Mutating a nanobody against a UPF0033 domain protein

The target was a UPF0033 domain-containing protein from Streptomycetaceae, and the sequence used may represent one domain of it. The site lay near its N-terminus, where a strand, a neighbouring helix and the adjoining loops offered exposed backbone, small nonpolar side chains and several acidic groups. All the structures and binding outcomes described here came from computation, and none was measured.

Target sequence: MTAAGEADITVDGTGLLCVTLLLGLRAAIEDAAPGTHVHVMATDPAAPLDLPAWCHMTGHHYLGPVPNTAEPPVYALRLTTDARPTHPDAPWHTTEPSAGRREFT

Starting nanobody (VHH) sequence: QVQLVESGGGVVQPGRSLRLSCAASGFTIINPEMGWYRQAPGKQRELVASIRGRRGRTNYADSVKGRFTISRDNSKNTMYLQMNSLKPEDTAVYYCARSTLYYGGYYPKADYWGQGTQVTVSS

Modelled complex:
Amino acid sequence: MTAAGEADITVDGTGLLCVTLLLGLRAAIEDAAPGTHVHVMATDPAAPLDLPAWCHMTGHHYLGPVPNTAEPPVYALRLTTDARPTHPDAPWHTTEPSAGRREFT
Amino acid sequence: QVQLVESGGGVVQPGRSLRLSCAASGFTIINPEMGWYRQAPGKQRELVASIRGRRGRTNYADSVKGRFTISRDNSKNTMYLQMNSLKPEDTAVYYCARSTLYYGGYYPKADYWGQGTQVTVSS
């Protein structure tokens, strides 16, 4: 059973604050392909706000809470080709895609 | 339906080699972390080797480094463990496993196991 399709990766962030959870999420998805379906188990009350904001910032596709999950709540996202990685020790700071043709300074 | 089927175990003399295979069905082995574990009688199951990600990053237990090599053939959806210079302490049931769950994002937990294949190294 996995609502909204099966996850390819599940990150168990139960008991973690979102800052710590997002660092672990970065680590879990570092080498994963675009299109990967990710479930995040999260108990921090901030998670339903922070996960979509993090997805907006990075460019990953936030899919929302997984139905019928509450102990712990589970949130879904899908990895995208053009997403920006975050720093290994700063979850709210993105890096530029390597070798990209970005004109921003 | 997810399945993992190990093969290639047997009884061999010390110093010999064996190659284990793990045929996977129901999923693509490149996506999750895949691993070989072993359990000797009366001991806890331990990680021997793992392979992860599109680039095939590997890890090995210290006790097998330089002797064992994990690999995969993605066209056959099959993982391998080449075991060289086998020692009596390598005697165990060897399991292949899939891990899709990460505690805290860092610590994989196997969520599917094969039935195991016996390796016995005896003089």

Residues were numbered sequentially along each chain, without an antibody numbering scheme. In the starting model, the binder's CDR3 ran along the target strand, with T100, Y102 and G104 making backbone hydrogen bonds to target T10 and D12. Binder Y106 rested on the helix at target G24 and A27. In CDR2, R52 hydrogen-bonded to the backbone of target A28, while R55 and R57 formed salt bridges with target D31. Each step was made from the best design so far and compared with it.

Step 1 was R54L in CDR2, where the arginine lay against target A33. Predicted binding was improved, and the mutation was carried forward. The leucine touched both A32 and A33 of the target and made a backbone hydrogen bond with D31, while binder G105 gained one with target A28. A compact nonpolar side chain probably suited these two alanines better than a long, charged one.

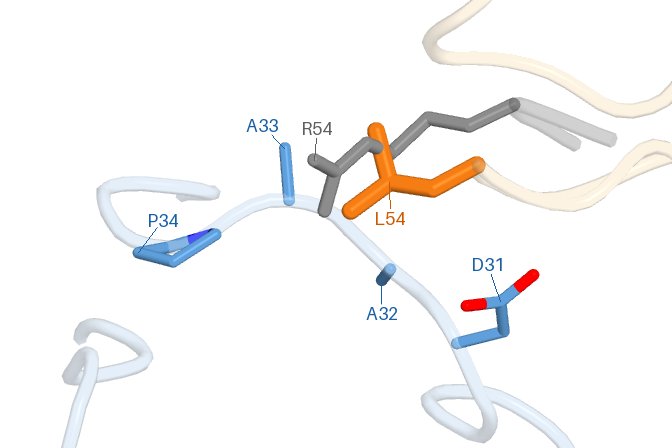
R54L beside target D31, A32, A33 and P34, with the old side chain in gray, the new one in orange and the target residues in blue. Throughout, dashed lines are the polar contacts of just the one model drawn; the text goes by what most predictions agree on, which may be fewer bonds.

Step 2 introduced T100K in CDR3, at a threonine whose backbone paired with target T10. Computed binding went down sharply. The model could not place the variant reliably, so there were no contacts to explain the loss, and threonine stayed.

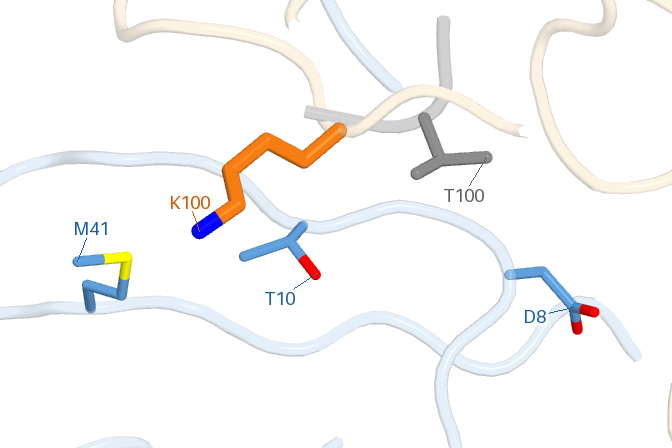
T100K with target D8, T10 and M41.

Step 3 combined G53K/T100L/Y106L. Binder G53 only grazed target D31, T100 paired with target T10, and Y106 lay on target G24 and A27 while hydrogen-bonding to the backbone of L23. The predicted effect was strongly negative, and no dependable pose emerged. Leucine lacks the hydroxyl and ring that tyrosine could offer the helix, but the loss could not be assigned to any one of the three mutations.

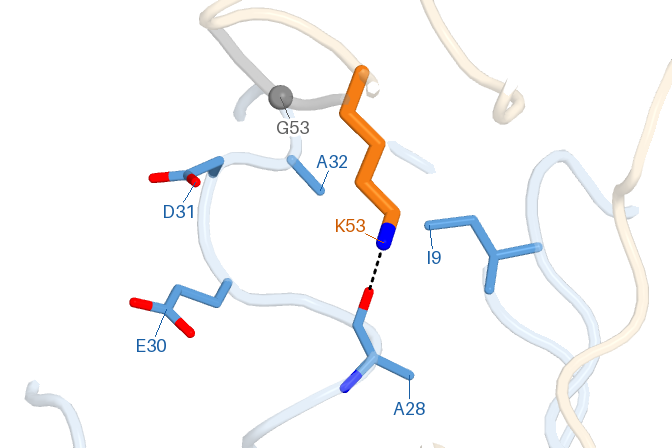
G53K near target I9, A28, E30, D31 and A32.

Step 4 tested G56N, at a CDR2 glycine with no lasting contact with the target. Predicted binding was essentially unchanged. The asparagine found no steady partner either, which suggested that this position contributed little to the interface. The mutation was not kept.

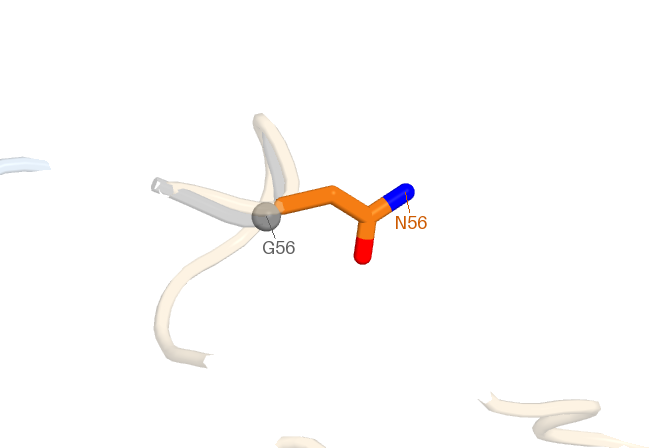
G56N, with no target residue near enough to be drawn.

Step 5 made L54F, replacing the leucine that sat against target A32 and A33. The variant underperformed in silico. Phenylalanine kept the backbone bond with target D31 and the contact with A33, but no longer touched A32. Binder R52 also exchanged its hydrogen bond to target A28 for a salt bridge with D31. The rigid ring may have fitted this loop less closely than leucine, so a larger nonpolar surface brought no benefit.

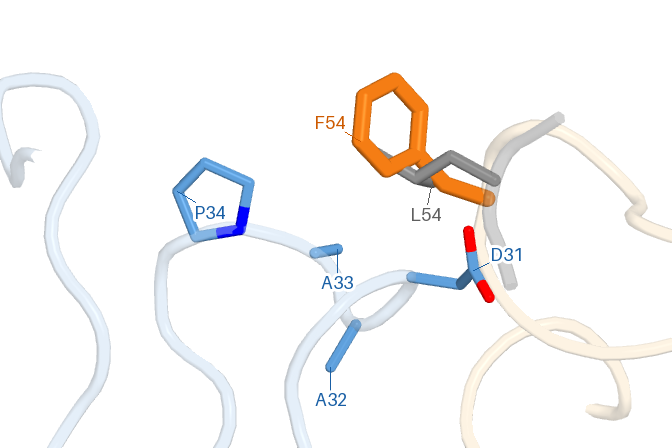
L54F beside target D31, A32, A33 and P34.

Step 6 was G104V, at the CDR3 glycine that shared a backbone hydrogen bond with target D12. Predicted binding was greatly reduced, and the binder's placement became uncertain. Valine branches close to the main chain and allows fewer backbone angles than glycine, so it may have crowded the target or distorted the loop.

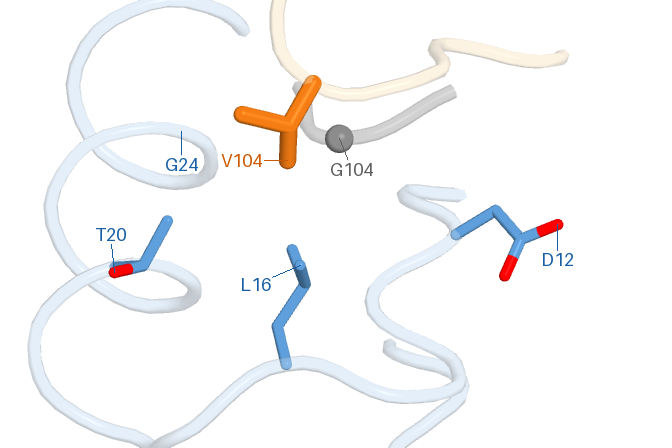
G104V with target D12, L16, T20 and G24.

Step 7 introduced Y103W in CDR3, where the tyrosine leaned on target D12. Computed binding went down by a wide margin. The binder shifted, and the tryptophan lay on target G24 instead. Binder N31 in CDR1 picked up contacts with target D8 and T36, but R52 lost its hydrogen bonds to target A27 and A28, and R57 lost a salt bridge with target E30. The larger ring seemed to be accommodated only at the expense of these CDR2 interactions.

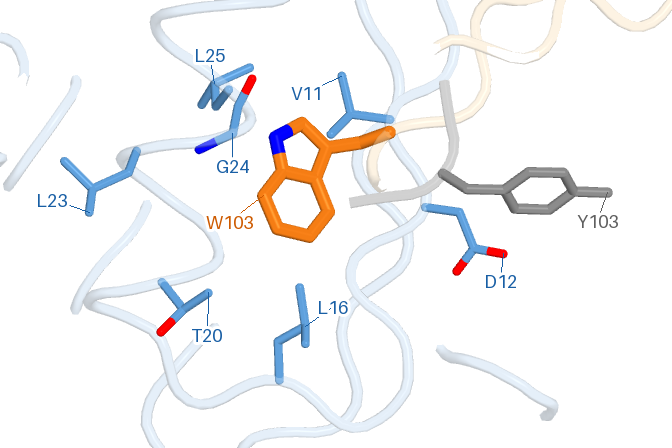
Y103W among target V11, D12, L16, T20, L23 and G24.

Step 8 tested G105L, at the CDR3 glycine whose backbone bonded to target A28. This variant underperformed badly in silico. The pose moved, bringing the leucine onto target D12. New contacts formed from binder N31 to target D8 and T36, and from binder R98 to the backbone of target A7, but the same R52 and R57 interactions disappeared as in step 7. There was probably too little room for a large side chain where the glycine had approached the helix.

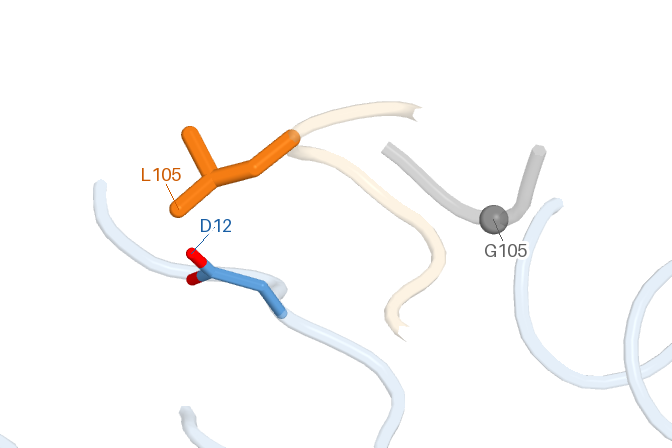
G105L and target D12, with the old binder laid onto the new pose.

Step 9 combined G56N/Y103A/G105I. Binder G56 had no steady contact, Y103 touched target D12, and G105 bonded to target A28. The predicted effect was negative and large. In a shifted pose, A103 made a backbone bond with target D12 and touched L21 and G24, while binder N56 and I105 had no lasting partners. CDR1 gained contacts with target D8, but the bonds from binder R52, R57 and T100 to target A28, E30 and T10, respectively, were lost. Replacing G105 was a plausible cause given step 8, although Y103A could also have contributed.

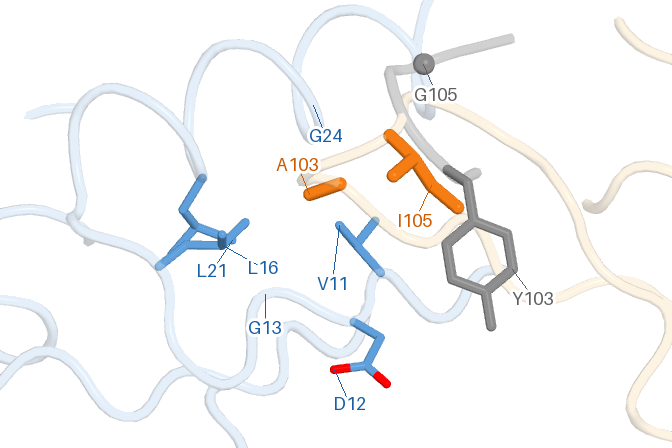
Y103A/G105I near target V11, D12, L16, L21 and G24, with the old binder laid onto the new pose.

Step 10 made G53N/Y102W/G105Y. Binder G53 brushed target D31, and G105 bonded to target A28. Binder Y102 lay against target I9 and A28 while its backbone paired with T10 and D12. Predicted binding was much reduced, with no trustworthy pose. All three mutations added bulk, so crowding was possible, but their effects could not be separated.

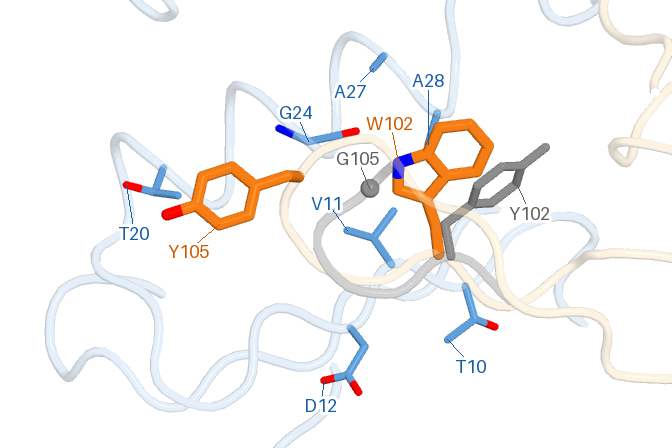
Y102W/G105Y with target T10, V11, D12, G24, A27 and A28.

Step 11 was G105W alone, again at the glycine bonded to target A28. Computed binding went down steeply, and the model settled on no reliable arrangement. Taken with G105L, this suggested that the position needed the small size or backbone freedom of glycine.

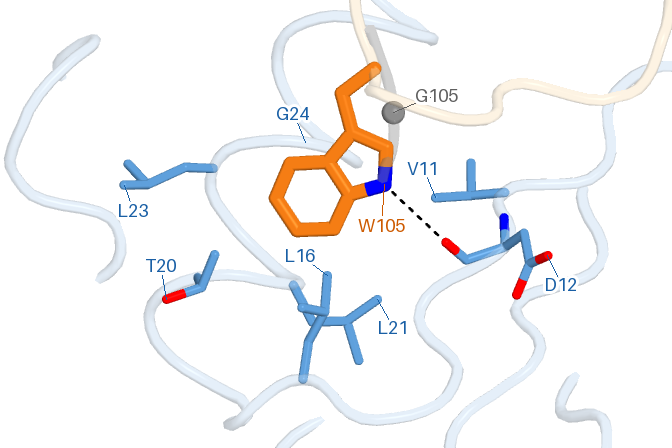
G105W among target V11, D12, L16, T20, L21 and G24.

Step 12 introduced L54N, at the leucine covering target A32 and A33. The predicted effect was negative. Asparagine preserved the backbone hydrogen bond with target D31 but touched neither alanine. This pointed to nonpolar packing as part of leucine's advantage, since the backbone bond alone did not reproduce it.

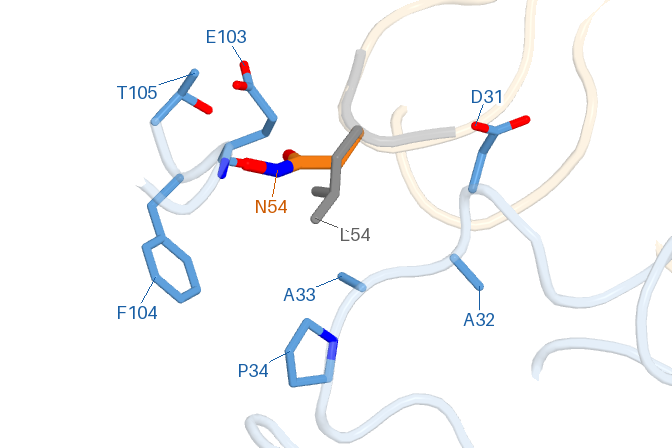
L54N with target D31 to P34 and E103 to T105.

Step 13 tested R52L in CDR2, where the arginine hydrogen-bonded to the backbones of target A27 and A28. The variant underperformed heavily in silico. Leucine merely rested on target D31, and binder N31 gained a contact with target D8. Arginine can reach exposed carbonyl oxygens near a helix end and donate hydrogen bonds to them. A leucine side chain cannot, which probably accounted for the loss. The same exchange had thus produced opposite predictions at positions 52 and 54.

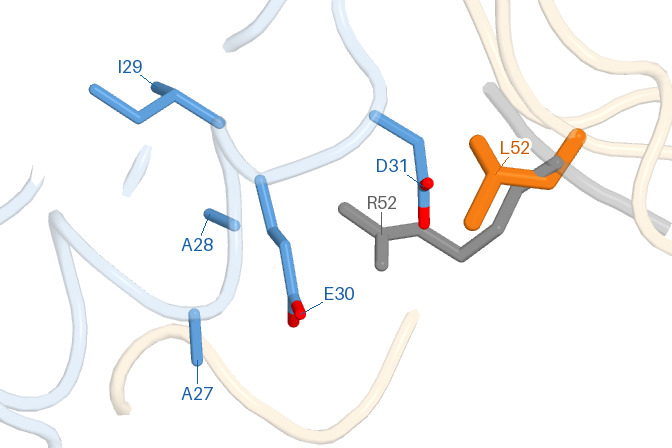
R52L beside target A27, A28, I29, E30 and D31.

Step 14 combined R52E/G104H/G105L, changing the arginine bonded to target A27 and A28 and the glycines bonded to target D12 and A28. Predicted binding was severely reduced, and no pose could be trusted. Each position had already fared poorly when mutated alone, and glutamate may also have been repelled by target E30 and D31. The share of each mutation remained unknown.

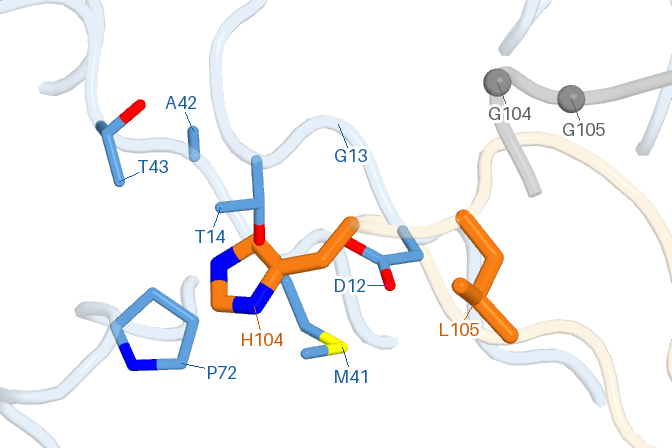
G104H/G105L near target D12, G13, T14 and M41 to T43, with the variant laid onto the earlier design's pose.

Step 15 made Y102F, removing the hydroxyl from the CDR3 tyrosine that touched target I9 and A28 and paired with T10 and D12. Computed binding went up, and R54L/Y102F became the best design so far. Phenylalanine kept the backbone pairing and the I9 contact but no longer touched A28. Binder R52 now lay against target A28, keeping its hydrogen bond there while losing the one to A27, and binder N31 touched target D8. Removing the hydroxyl may have suited these nonpolar surroundings and let R52 settle against the helix.

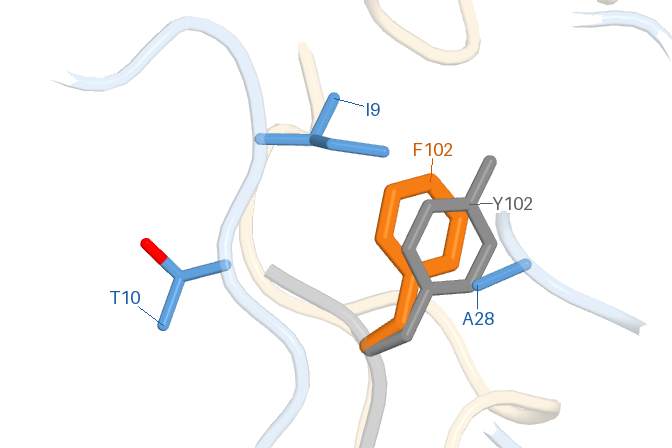
Y102F with target I9, T10 and A28.

Step 16 tested L54V/F102L/Y103S. Binder L54 covered target D31, A32 and A33, F102 lay on target I9 and paired with the strand, and Y103 touched target D12. The predicted effect was strongly negative, and the binder could not be placed with confidence. All three side chains became smaller, so a loss of packing was plausible, though no single mutation could be blamed.

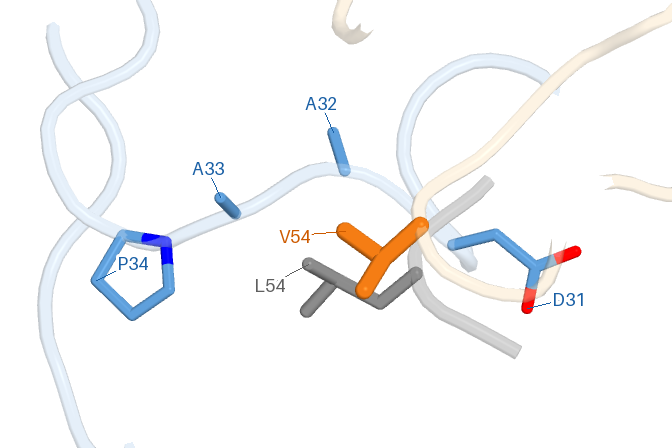
L54V beside target D31, A32, A33 and P34.

Step 17 introduced R52L/L54K/R55Y, all in CDR2. Binder R52 held target A28, L54 covered target D31 to A33, and R55 engaged target D31 through a salt bridge, a hydrogen bond and packing. Computed binding went far down. L52 had no steady contact, K54 kept a backbone bond with target D31 but lay only on A33, and Y55 scarcely reached D31. The loop had given up both polar and nonpolar interactions, and any of these losses may have mattered.

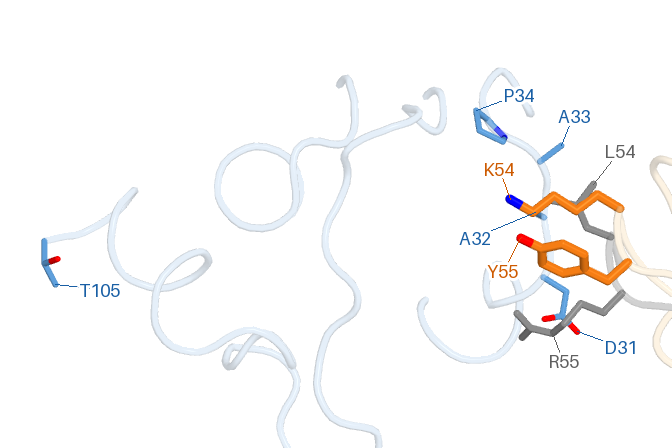
L54K/R55Y with target D31, A32, A33, P34 and T105.

Step 18 combined T100K/L101T/Y103I in CDR3. Binder T100 paired with the backbone of target T10, L101 rested on that same residue, and Y103 touched target D12. The variant outperformed the best design so far in silico, and all three mutations were kept. K100 retained the backbone pairing and added a salt bridge with target E6 and a hydrogen bond to the backbone of A7. T101 and I103 maintained the contacts with target T10 and D12.

Since T100K alone had greatly reduced predicted binding in step 2, its effect appeared to depend on its neighbours. Threonine and isoleucine both favor an extended backbone and may have steadied CDR3 so that the lysine could reach target E6. Y102F was also present this time, however, and no variant isolated which change made the difference.

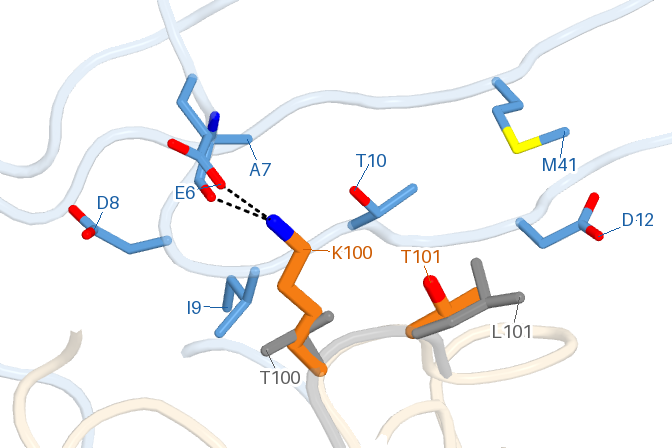
T100K/L101T with target E6, A7, D8, I9, T10 and D12.

The best design overall carried R54L/T100K/L101T/Y102F/Y103I. Its predicted binding was greatly improved over the start, and its interface was modelled with confidence.

Final nanobody sequence: QVQLVESGGGVVQPGRSLRLSCAASGFTIINPEMGWYRQAPGKQRELVASIRGLRGRTNYADSVKGRFTISRDNSKNTMYLQMNSLKPEDTAVYYCARSKTFIGGYYPKADYWGQGTQVTVSS

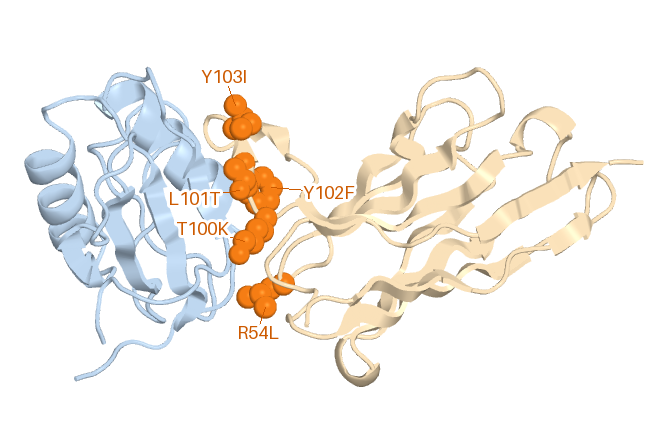
The whole final complex, with the target in pale blue, the binder in pale orange and the side chains that differ from the start as orange spheres.

Against this target, the predictions favored a CDR3 that paired its backbone with target T10 and D12 through positions 100, 102 and 104. They preferred phenylalanine at 102, against target I9, and accepted lysine at 100, reaching target E6, when it came with T101, F102 and I103. Binder Y106 covered the helix and N31 contacted target D8 and T36, though neither was mutated alone. In CDR2 they favored arginine at 52 for the helix backbone and leucine at 54 for target A32 and A33, while the retained R55 and R57 met the acidic patch of target E30 and D31. The changes to avoid, by these predictions, were bulky replacements for binder G104 and G105, tryptophan at 103, leucine at 52, and phenylalanine or asparagine in place of leucine at 54.